User: The target is the flagellar assembly protein FliW from Sporomusaceae.

Target sequence: MKIQSTRFGELNVSEDDVIYFSKGLPGFAEEQRFALLPQGEESPFFFLQSTQDPNLTFLLVDPFSFFKEYHFEIDDKLVVQLGLSSEQPPMALCIVNVPQGKTQDMTANLSAPIIINRFARLGRQVVLTDTSYSLRQRLYLSKEEGGQ

Starting nanobody, numbered sequentially like the target: QVQLQESGGGLVQAGGSLRLSCAASGGTDGIFYMGWFRQAPGKEREFVAASFWLFGTTYYADSVRGRFTISRDNAKNTVYLEMNSLKPEDTAVYYCAAETLSDGAGVIPRPLEFWGQGTQVTVSS

The two are predicted to dock like this:
């Protein structure tokens, strides 16, 4: 399918890469269909592009690429709502903030991951209430150790 | 305020090459996206190419892929568009655009903020 993006131009997107969000995303409850675009081969970053609003793009990251200890439970309601199973496991992505475009200062929202069933093409943002994960977790440590 | 100034447009024959420049000034610290757009007479403005600051990632419209190259000189806050194998269909006013992440959000729910005045590219057959 063809979609429009202010930042990427016209995109040809497989229907398999379009995710349905029945509750939308934060501040955008009416935006329910997003194309999930990998930033690059084997990159932990993704763009989530609205199929309806060309201006609306989220930058996402795979939190497990940076935080091996990151863990949370997915409640039974969400498992049913997203059709998750051992054969259809969840994918978790977190919204990234890049202050003033500086990669070294980027943060991820670990307290409200986006949970995706890539097989059913369903997604939902979930606020974690049983954890103390940060809304603004730095992805990179101090400048002394680039790539940590 | 970010200000953008394009240069390098002109008249060139089909098959020729041209290099456009877009210099950014006035509060450039937060620029994370710079892109090229073009508008032919009587048509809507269309995307050509873009560069994201974060990863050096570049994107191209299908009509220019393999012929045009976007590059950036961060020290000069300047983006370039190298246009090769030009066709008459590439005739347009070319605009540079930029966006800042002033609040640092990964959410970009608005039109691009800053635009240059444009530079004319004319490709004769």
């Amino acid at each position: 399918m063809k979609i429009q993006s202010t930042r990427f131009g016209e995109l040809n997107v497989s229907e398999d890469d379009v995710i349905y969000f029945s509750k939308g995303l934060p501040g955008f409850a009416e935006e329910q269909r997003f194309a999930l675009l990998p930033q690059g081969e084997e990159s932990p970053f993704f763009f989530l592009q609205s199929t309806q609003d060309p201006n609306l793009t989220f930058l996402l990251v795979d939190p497990f690429s940076f935080f091996k200890e990151y863990h949370f439970e997915i409640d039974d309601k969400l498992v049913v709502q997203l059709g998750l199973s051992s054969e259809q496991p969840p994918m978790a992505l977190c919204i990234v903030n890049v202050p003033q475009g500086k990669t070294q200062d980027m943060t991820a929202n670990l307290s409200a991951p986006i949970i995706i069933n890539r097989f059913a093409r369903l997604g939902r943002q979930v606020v974690l209430t049983d954890t103390s994960y940060s809304l603004r977790q730095r992805l990179y440590l101090s400048k002394e150790e680039g790539g940590q | 305020q970010v200000q953008l100034q394009e240069s390098g447009g002109g008249l060139v024959q089909a098959g020729g090459s041209l290099r456009l420049s877009c210099a950014a000034s006035g509060g450039t610290d937060g620029i994370f996206y710079m892109g090229w757009f073009r508008q032919a007479p009587g048509k809507e403005r269309e995307f050509v190419a873009a560069s994201f600051w974060l990863f050096g990632t570049t994107y191209y419209a299908d009509s220019v892929r393999g012929r045009f190259t976007i590059s950036r000189d961060n020290a000069k806050n300047t983006v370039y568009l190298e246009m090769n194998s030009l066709k008459p269909e590439d005739t347009a006013v070319y605009y540079c655009a930029a966006e800042t992440l002033s609040d640092g959000a990964g959410v970009i729910p608005r039109p691009l903020e800053f635009w240059g005045q444009g530079t004319q590219v004319t490709v004769s057959s």

The structures and binding effects here are model predictions, so experiments might show something different.

In which direction does Y59L, in the binder's CDR2, push binding?

Reply: Downward, by prediction. Leucine removes the tyrosine's ring and hydroxyl, but neither design can be placed reliably on the target, so contacts cannot explain the decline. The starting design remains the template, the best design so far, on which each new variant is built.

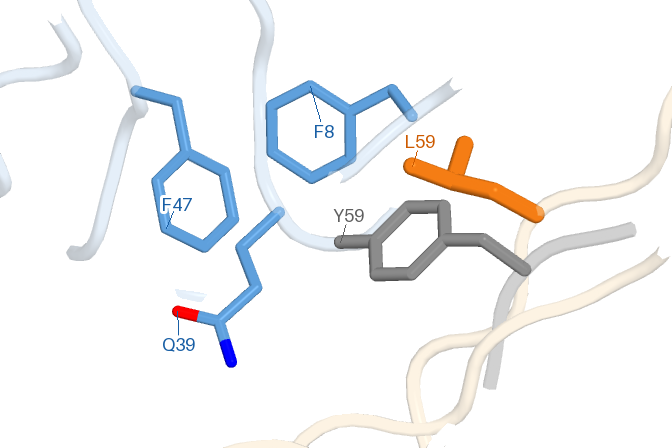
Y59L with target F8, Q39 and F47; close-ups show the old side chain in gray, the new one in orange and target residues in blue. Only one of the repeated predictions is pictured each time, with dashes for its possible hydrogen bonds; the discussion ignores those that don't recur across predictions.

User: Is complex formation favoured or disfavoured by Y33D/E99W?

Reply: Disfavoured, the predictions say. CDR1 trades an aromatic residue for an acid, while CDR3 trades an acid for a bulky aromatic. The binding mode stays uncertain, and neither substitution can be blamed alone. Both are dropped.

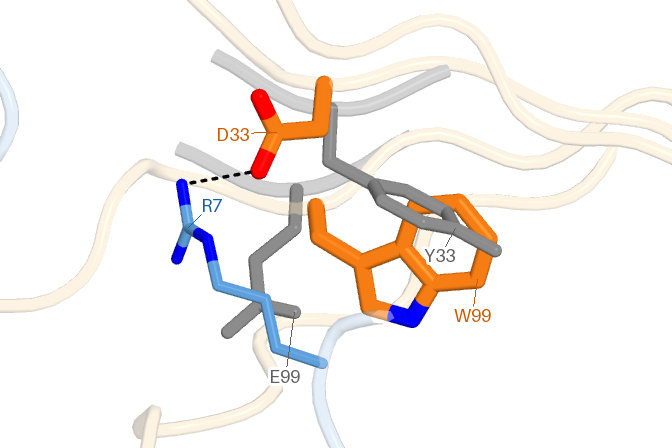
Y33D/E99W with target R7, the old binder laid onto the new pose.

User: If we introduce G106A in CDR3, should we expect the binder to improve?

Reply: No, expect no meaningful change. Alanine adds a methyl group and restricts the backbone, but there is still no trustworthy complex to interpret. The template keeps glycine.

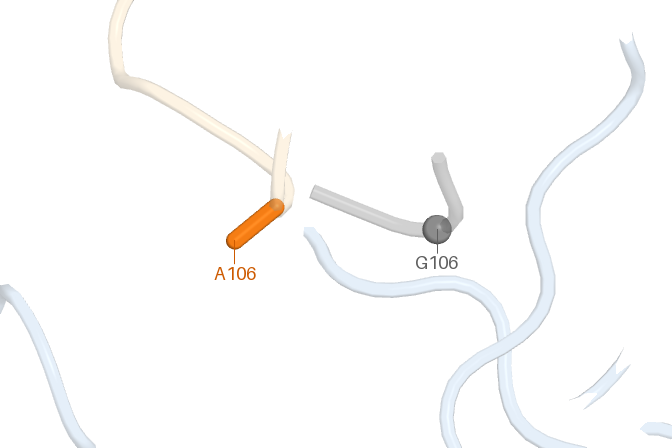
G106A, the old binder laid onto the new pose, with no target residue close enough to draw.

User: How should the P109S variant rank against the template?

Reply: Far above it in predicted binding. The nanobody now takes a well-defined position, with S109 of CDR3 resting against target F28. Proline constrains the backbone and lacks an amide hydrogen, so serine may free the loop to adopt a shape that fits. This variant becomes the template.

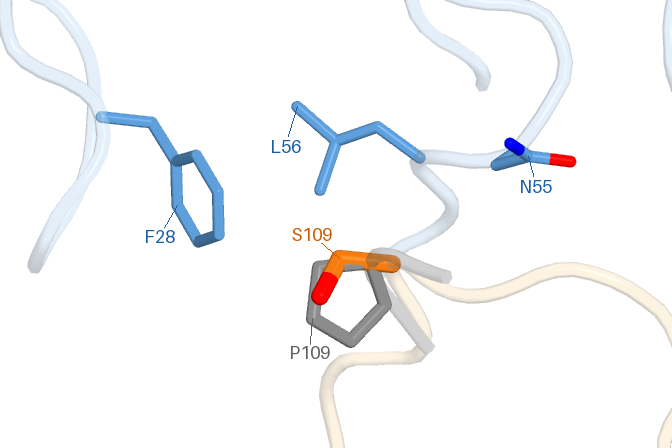
P109S with target F28, N55 and L56.

User: Is binding diminished in the L54Y variant?

Reply: Yes, predicted binding is diminished. In CDR2, L54 contacts target M106. Tyrosine also reaches target F45, T103 and Y140, hydrogen bonding to the last, and binder F55 gains contact with target M106. These additions do not explain the decline, though the ring may be awkward to accommodate. Leucine stays.

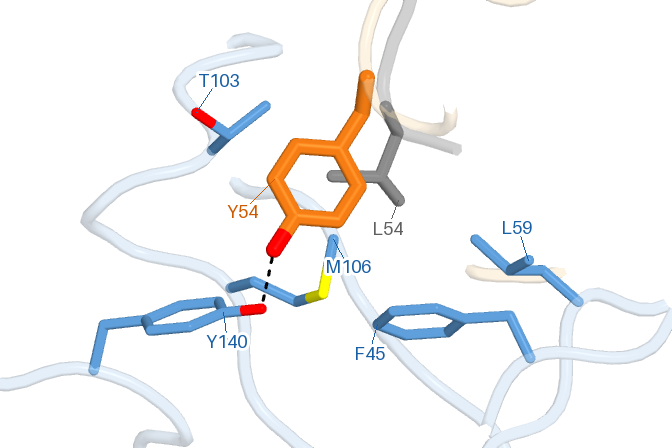
L54Y with target F45, L59, T103, M106 and Y140.

User: Is binding lost with F55I/P111E?

Reply: No, it is predicted to be preserved. In CDR2, isoleucine keeps the phenylalanine's contacts with target F45 and F47 but loses Q39 and L59, while binder Y59 picks up packing against target Q39. Position 111 in CDR3 only grazes target R7 and N55 either way. A smaller hydrophobic residue seems adequate at 55, but the template is unchanged.

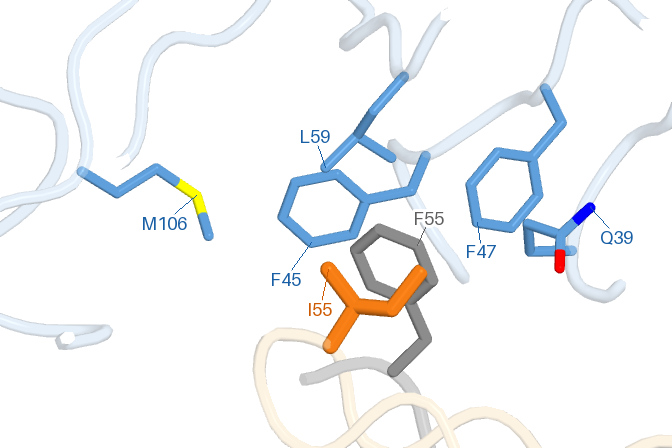
F55I with target Q39, F45, F47, L59 and M106.

User: In which direction does I108L push binding?

Reply: Upward, as modelled. This CDR3 residue retains its contact with target R7 and its main-chain hydrogen bond to target T57, and now packs against that threonine too. Binder Y59 shifts its hydrogen bond with target Q39 to that residue's backbone. Leucine branches farther from the main chain, which may let it fit more snugly. I108L joins the template.

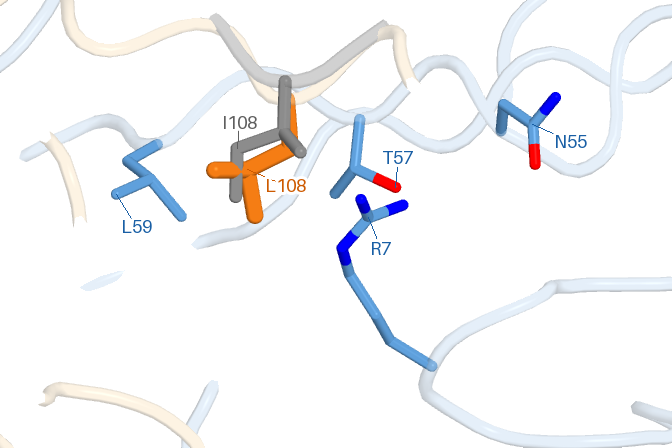
I108L with target R7, N55, T57 and L59.

User: Is complex formation favoured or disfavoured by E99F?

Reply: Strongly disfavoured in the prediction. E99 in CDR3 forms a salt bridge with target R7. Phenylalanine lies against the arginine but cannot balance its positive charge, which probably accounts for the large loss. Glutamate stays.

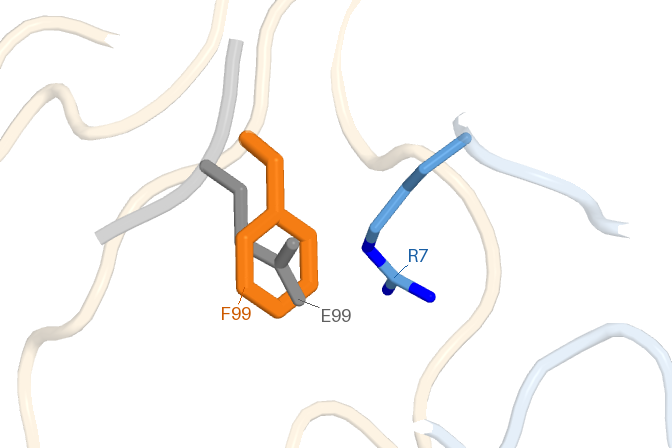
E99F with target R7.

User: If we introduce L54G, should we expect an improvement?

Reply: No, expect about the same binding. Leucine sits against target T103 and M106, whereas glycine only brushes T103. That packing apparently contributes little, or added flexibility offsets its loss. The template keeps L54.

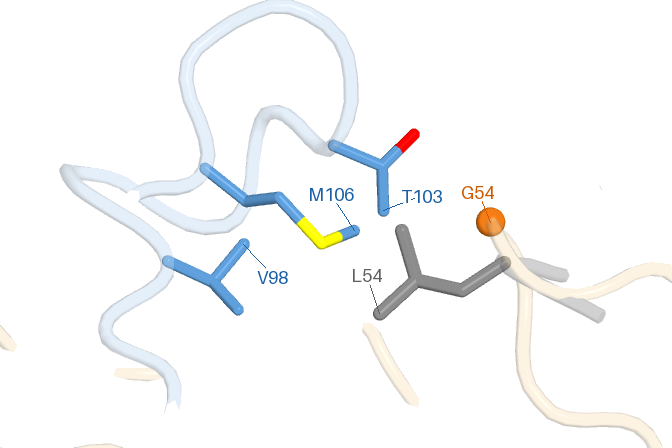
L54G with target V98, T103 and M106.

User: How should E99Q/P111L rank against the template?

Reply: Far below it in computed binding. In the template, E99 pairs with target R7 and P111 leans on target N55; the variant has no dependable placement at all. Losing the negative charge is a plausible cause, consistent with E99F, but P111L may contribute. Neither is kept.

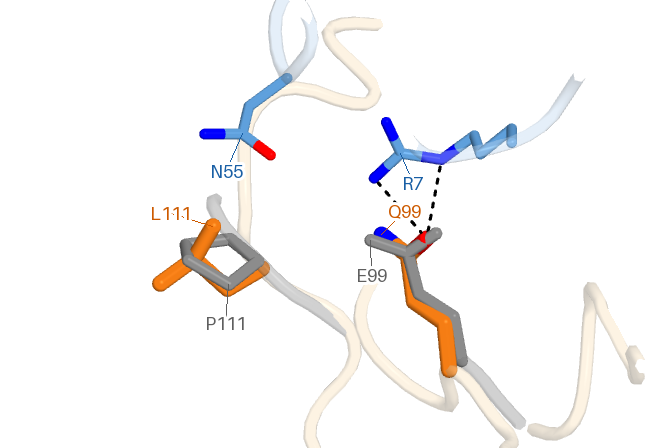
E99Q/P111L with target R7 and N55.

User: Is binding diminished in the A105T/V107I variant?

Reply: No, it is predicted to be enhanced. Both CDR3 positions keep their partners: 105 lightly touches target V96 and N97, and 107 nestles against target F28 and F58. Isoleucine's extra carbon may fill that aromatic patch better, but the unchanged contacts cannot show which substitution helps. Both enter the template.

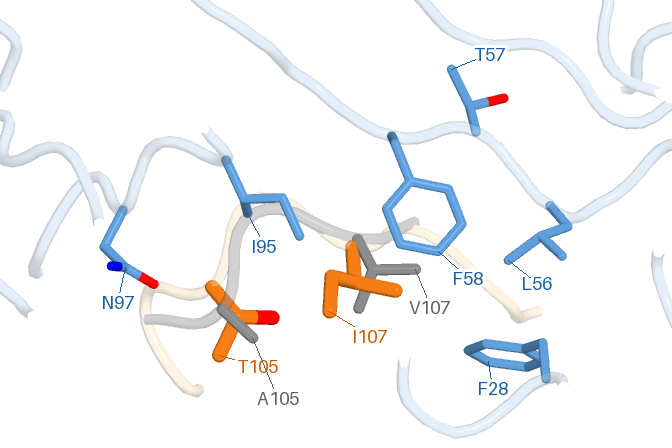
A105T/V107I with target F28, L56, T57, F58, I95 and N97.

User: Is binding lost with A50D/T105D?

Reply: Some is: predicted binding declines. In CDR2, A50 grazes target R7, and aspartate grazes F8 as well. D105 replaces light contacts with target V96 and N97 with a backbone hydrogen bond to N97. Meanwhile, target R7 loses its backbone hydrogen bond from binder Y33 and its packing with binder framework F47. The added acids may unsettle the arginine's surroundings, and both are dropped.

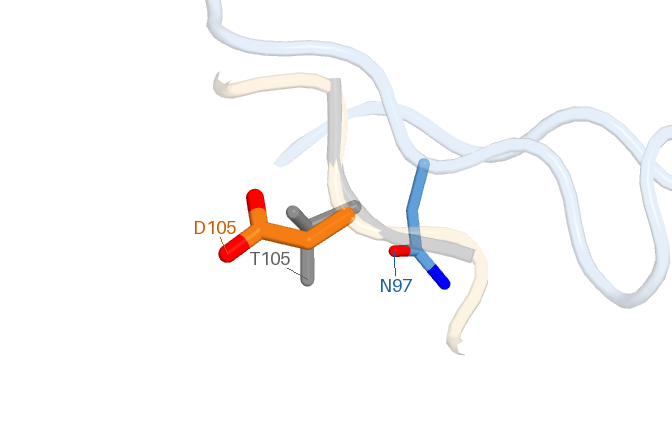
T105D with target N97.

User: In which direction does T57F, in the binder's CDR2, push binding?

Reply: Nowhere; predicted binding stays put. Threonine packs against and hydrogen bonds to target Q39. Phenylalanine gives up that bond but reaches target F45. Binder F55 also loses contact with target Q39 and F47, and binder Y59 loses its bond to the Q39 backbone. The new aromatic contact may offset these losses. The template keeps threonine.

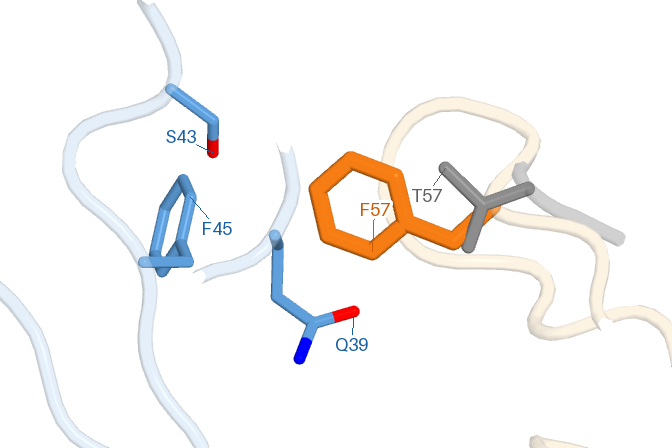
T57F with target Q39, S43 and F45.

User: Is complex formation favoured or disfavoured by L108P?

Reply: Heavily disfavoured, as modelled. Leucine packs against target R7, T57 and L59 and bonds to the T57 backbone, while proline merely skims target N55, L56 and T57. Binder G106 loses its main-chain bond to target L59, and binder F47 and L101 lose packing, although binder F55 gains contact with target L59 and G106 bonds to target N97. Lacking an amide hydrogen, proline probably disrupts the pairing of CDR3 with the target strand. Leucine stays.

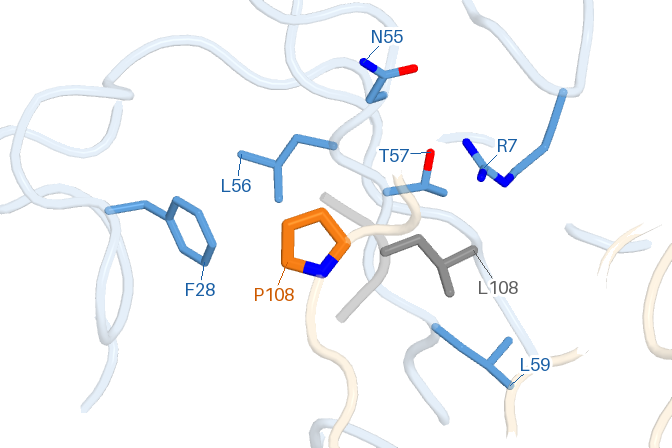
L108P with target R7, F28, N55, L56, T57 and L59.

User: If we introduce L108T/R110N, should we expect the binder to improve?

Reply: No, expect a decline. Threonine keeps the main-chain bond to target T57 and adds hydrogen bonds to target R7 and the N55 backbone, but no longer packs against target T57 or L59. Position 110 keeps its backbone bond to target R7. Binder L112 gains contact with that arginine, while binder F55 loses target F47. The polar bonds may not repay the lost hydrophobic packing, though R110N could share the cost. Neither is adopted.

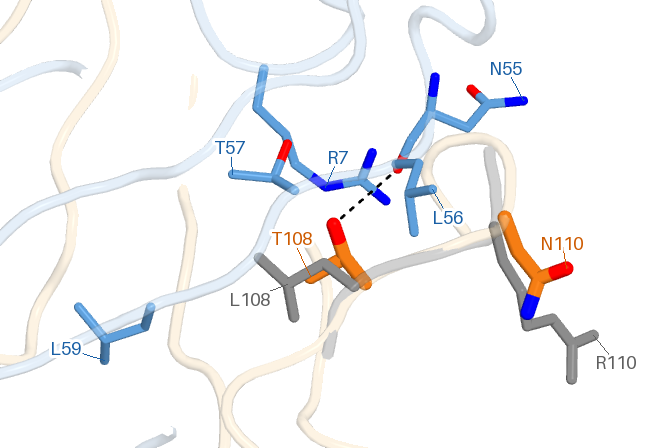
L108T/R110N with target R7, N55, L56, T57 and L59.

User: How should the Y59S variant rank against the template?

Reply: Level with it in predicted binding. Serine still contacts target F8 but loses tyrosine's hydrogen bond to the target Q39 backbone. Binder F55 gains contacts with target L59 and M106, perhaps compensating. The template retains tyrosine.

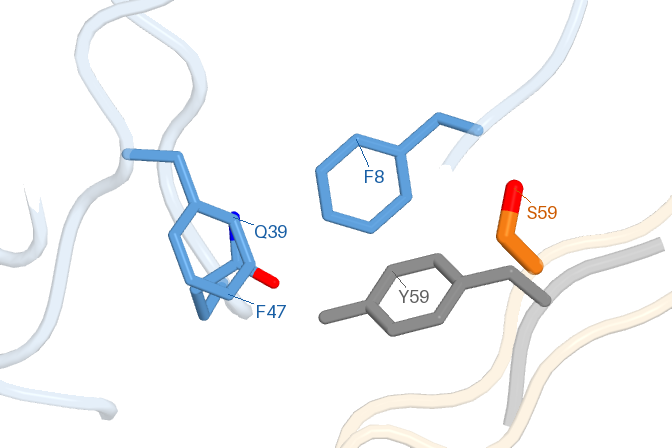
Y59S with target F8, Q39 and F47.

User: Is binding diminished in the G104Y variant?

Reply: Yes, it is expected to weaken. This CDR3 glycine makes a main-chain hydrogen bond with target V98, which tyrosine exchanges for packing against target P99 and R136. Binder F55 and L112 gain contacts, but binder F47 loses target R7, and binder T57 and Y59 each lose an interaction with target Q39. Glycine probably permits a close backbone approach that the ring prevents, and it stays.

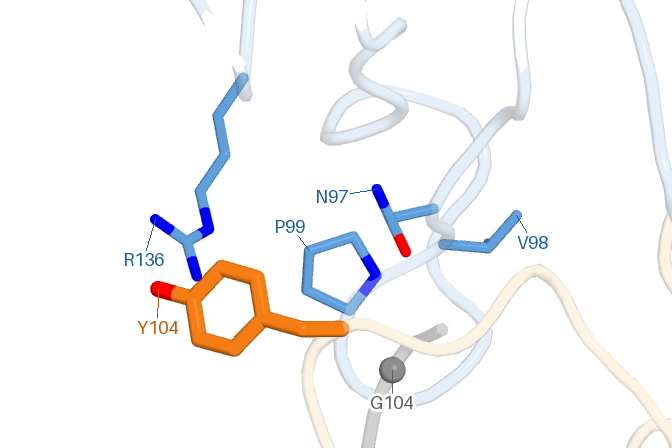
G104Y with target N97, V98, P99 and R136.

User: Is binding lost with L54M/R110S?

Reply: No, modelled binding is preserved. Methionine covers target V98, T103 and M106 as leucine does, though the backbone bond to T103 disappears. Position 110 bonds to target R7 through its backbone, which may be why serine suffices. Binder F32 and L112 gain contacts with target L59 and R7 respectively, while binder T57 stops packing against target Q39. The template is unchanged.

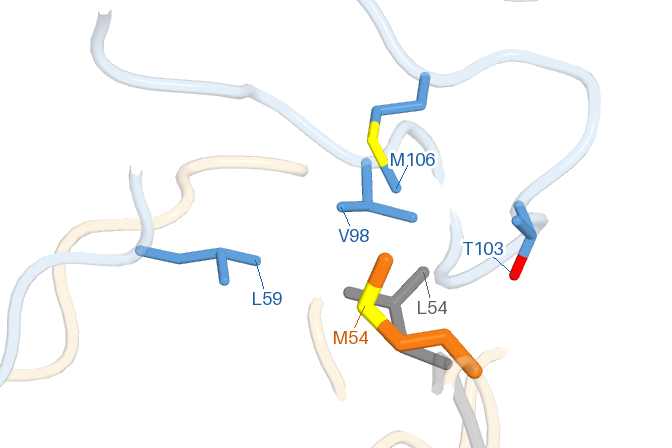
L54M with target L59, V98, T103 and M106.

User: Which design is best overall?

Reply: The A105T/V107I/I108L/P109S variant, with all its substitutions in CDR3. It is predicted to bind far better than the starting design, through a confidently modelled interface.

Final sequence: QVQLQESGGGLVQAGGSLRLSCAASGGTDGIFYMGWFRQAPGKEREFVAASFWLFGTTYYADSVRGRFTISRDNAKNTVYLEMNSLKPEDTAVYYCAAETLSDGTGILSRPLEFWGQGTQVTVSS

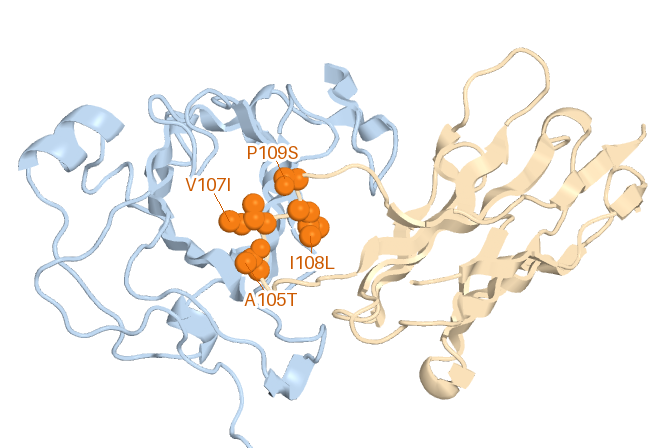
The whole final complex, with the target pale blue, the binder pale orange and side chains that differ from the start as orange spheres.

User: What does this target want from a binder?

Reply: The predictions favour a CDR3 that pairs its backbone with the target's: G104 with target V98, G106 with target L59 and V96, and L108 with target T57. Along that stretch they favour leucine at 108, serine over proline at 109, and an aliphatic residue at 107 against target F28 and F58, with isoleucine tested only alongside T105.

They also favour a negative charge at binder 99 to meet target R7, which binder Y33, F47, L108 and the backbone at 110 help surround. CDR2 covers a largely hydrophobic surface, including target F8, F45, F47 and M106, and appears more tolerant: some substitutions at binder 54, 55, 57 and 59 are neutral, though none improves predicted binding.

The predictions argue against removing the charge at 99, proline at 108 or 109, and tyrosine at 54 or 104, as well as the pairs A50D/T105D and L108T/R110N. Extra contacts alone are a poor guide; the favoured designs keep the backbone pairing, its hydrophobic packing and the salt bridge together.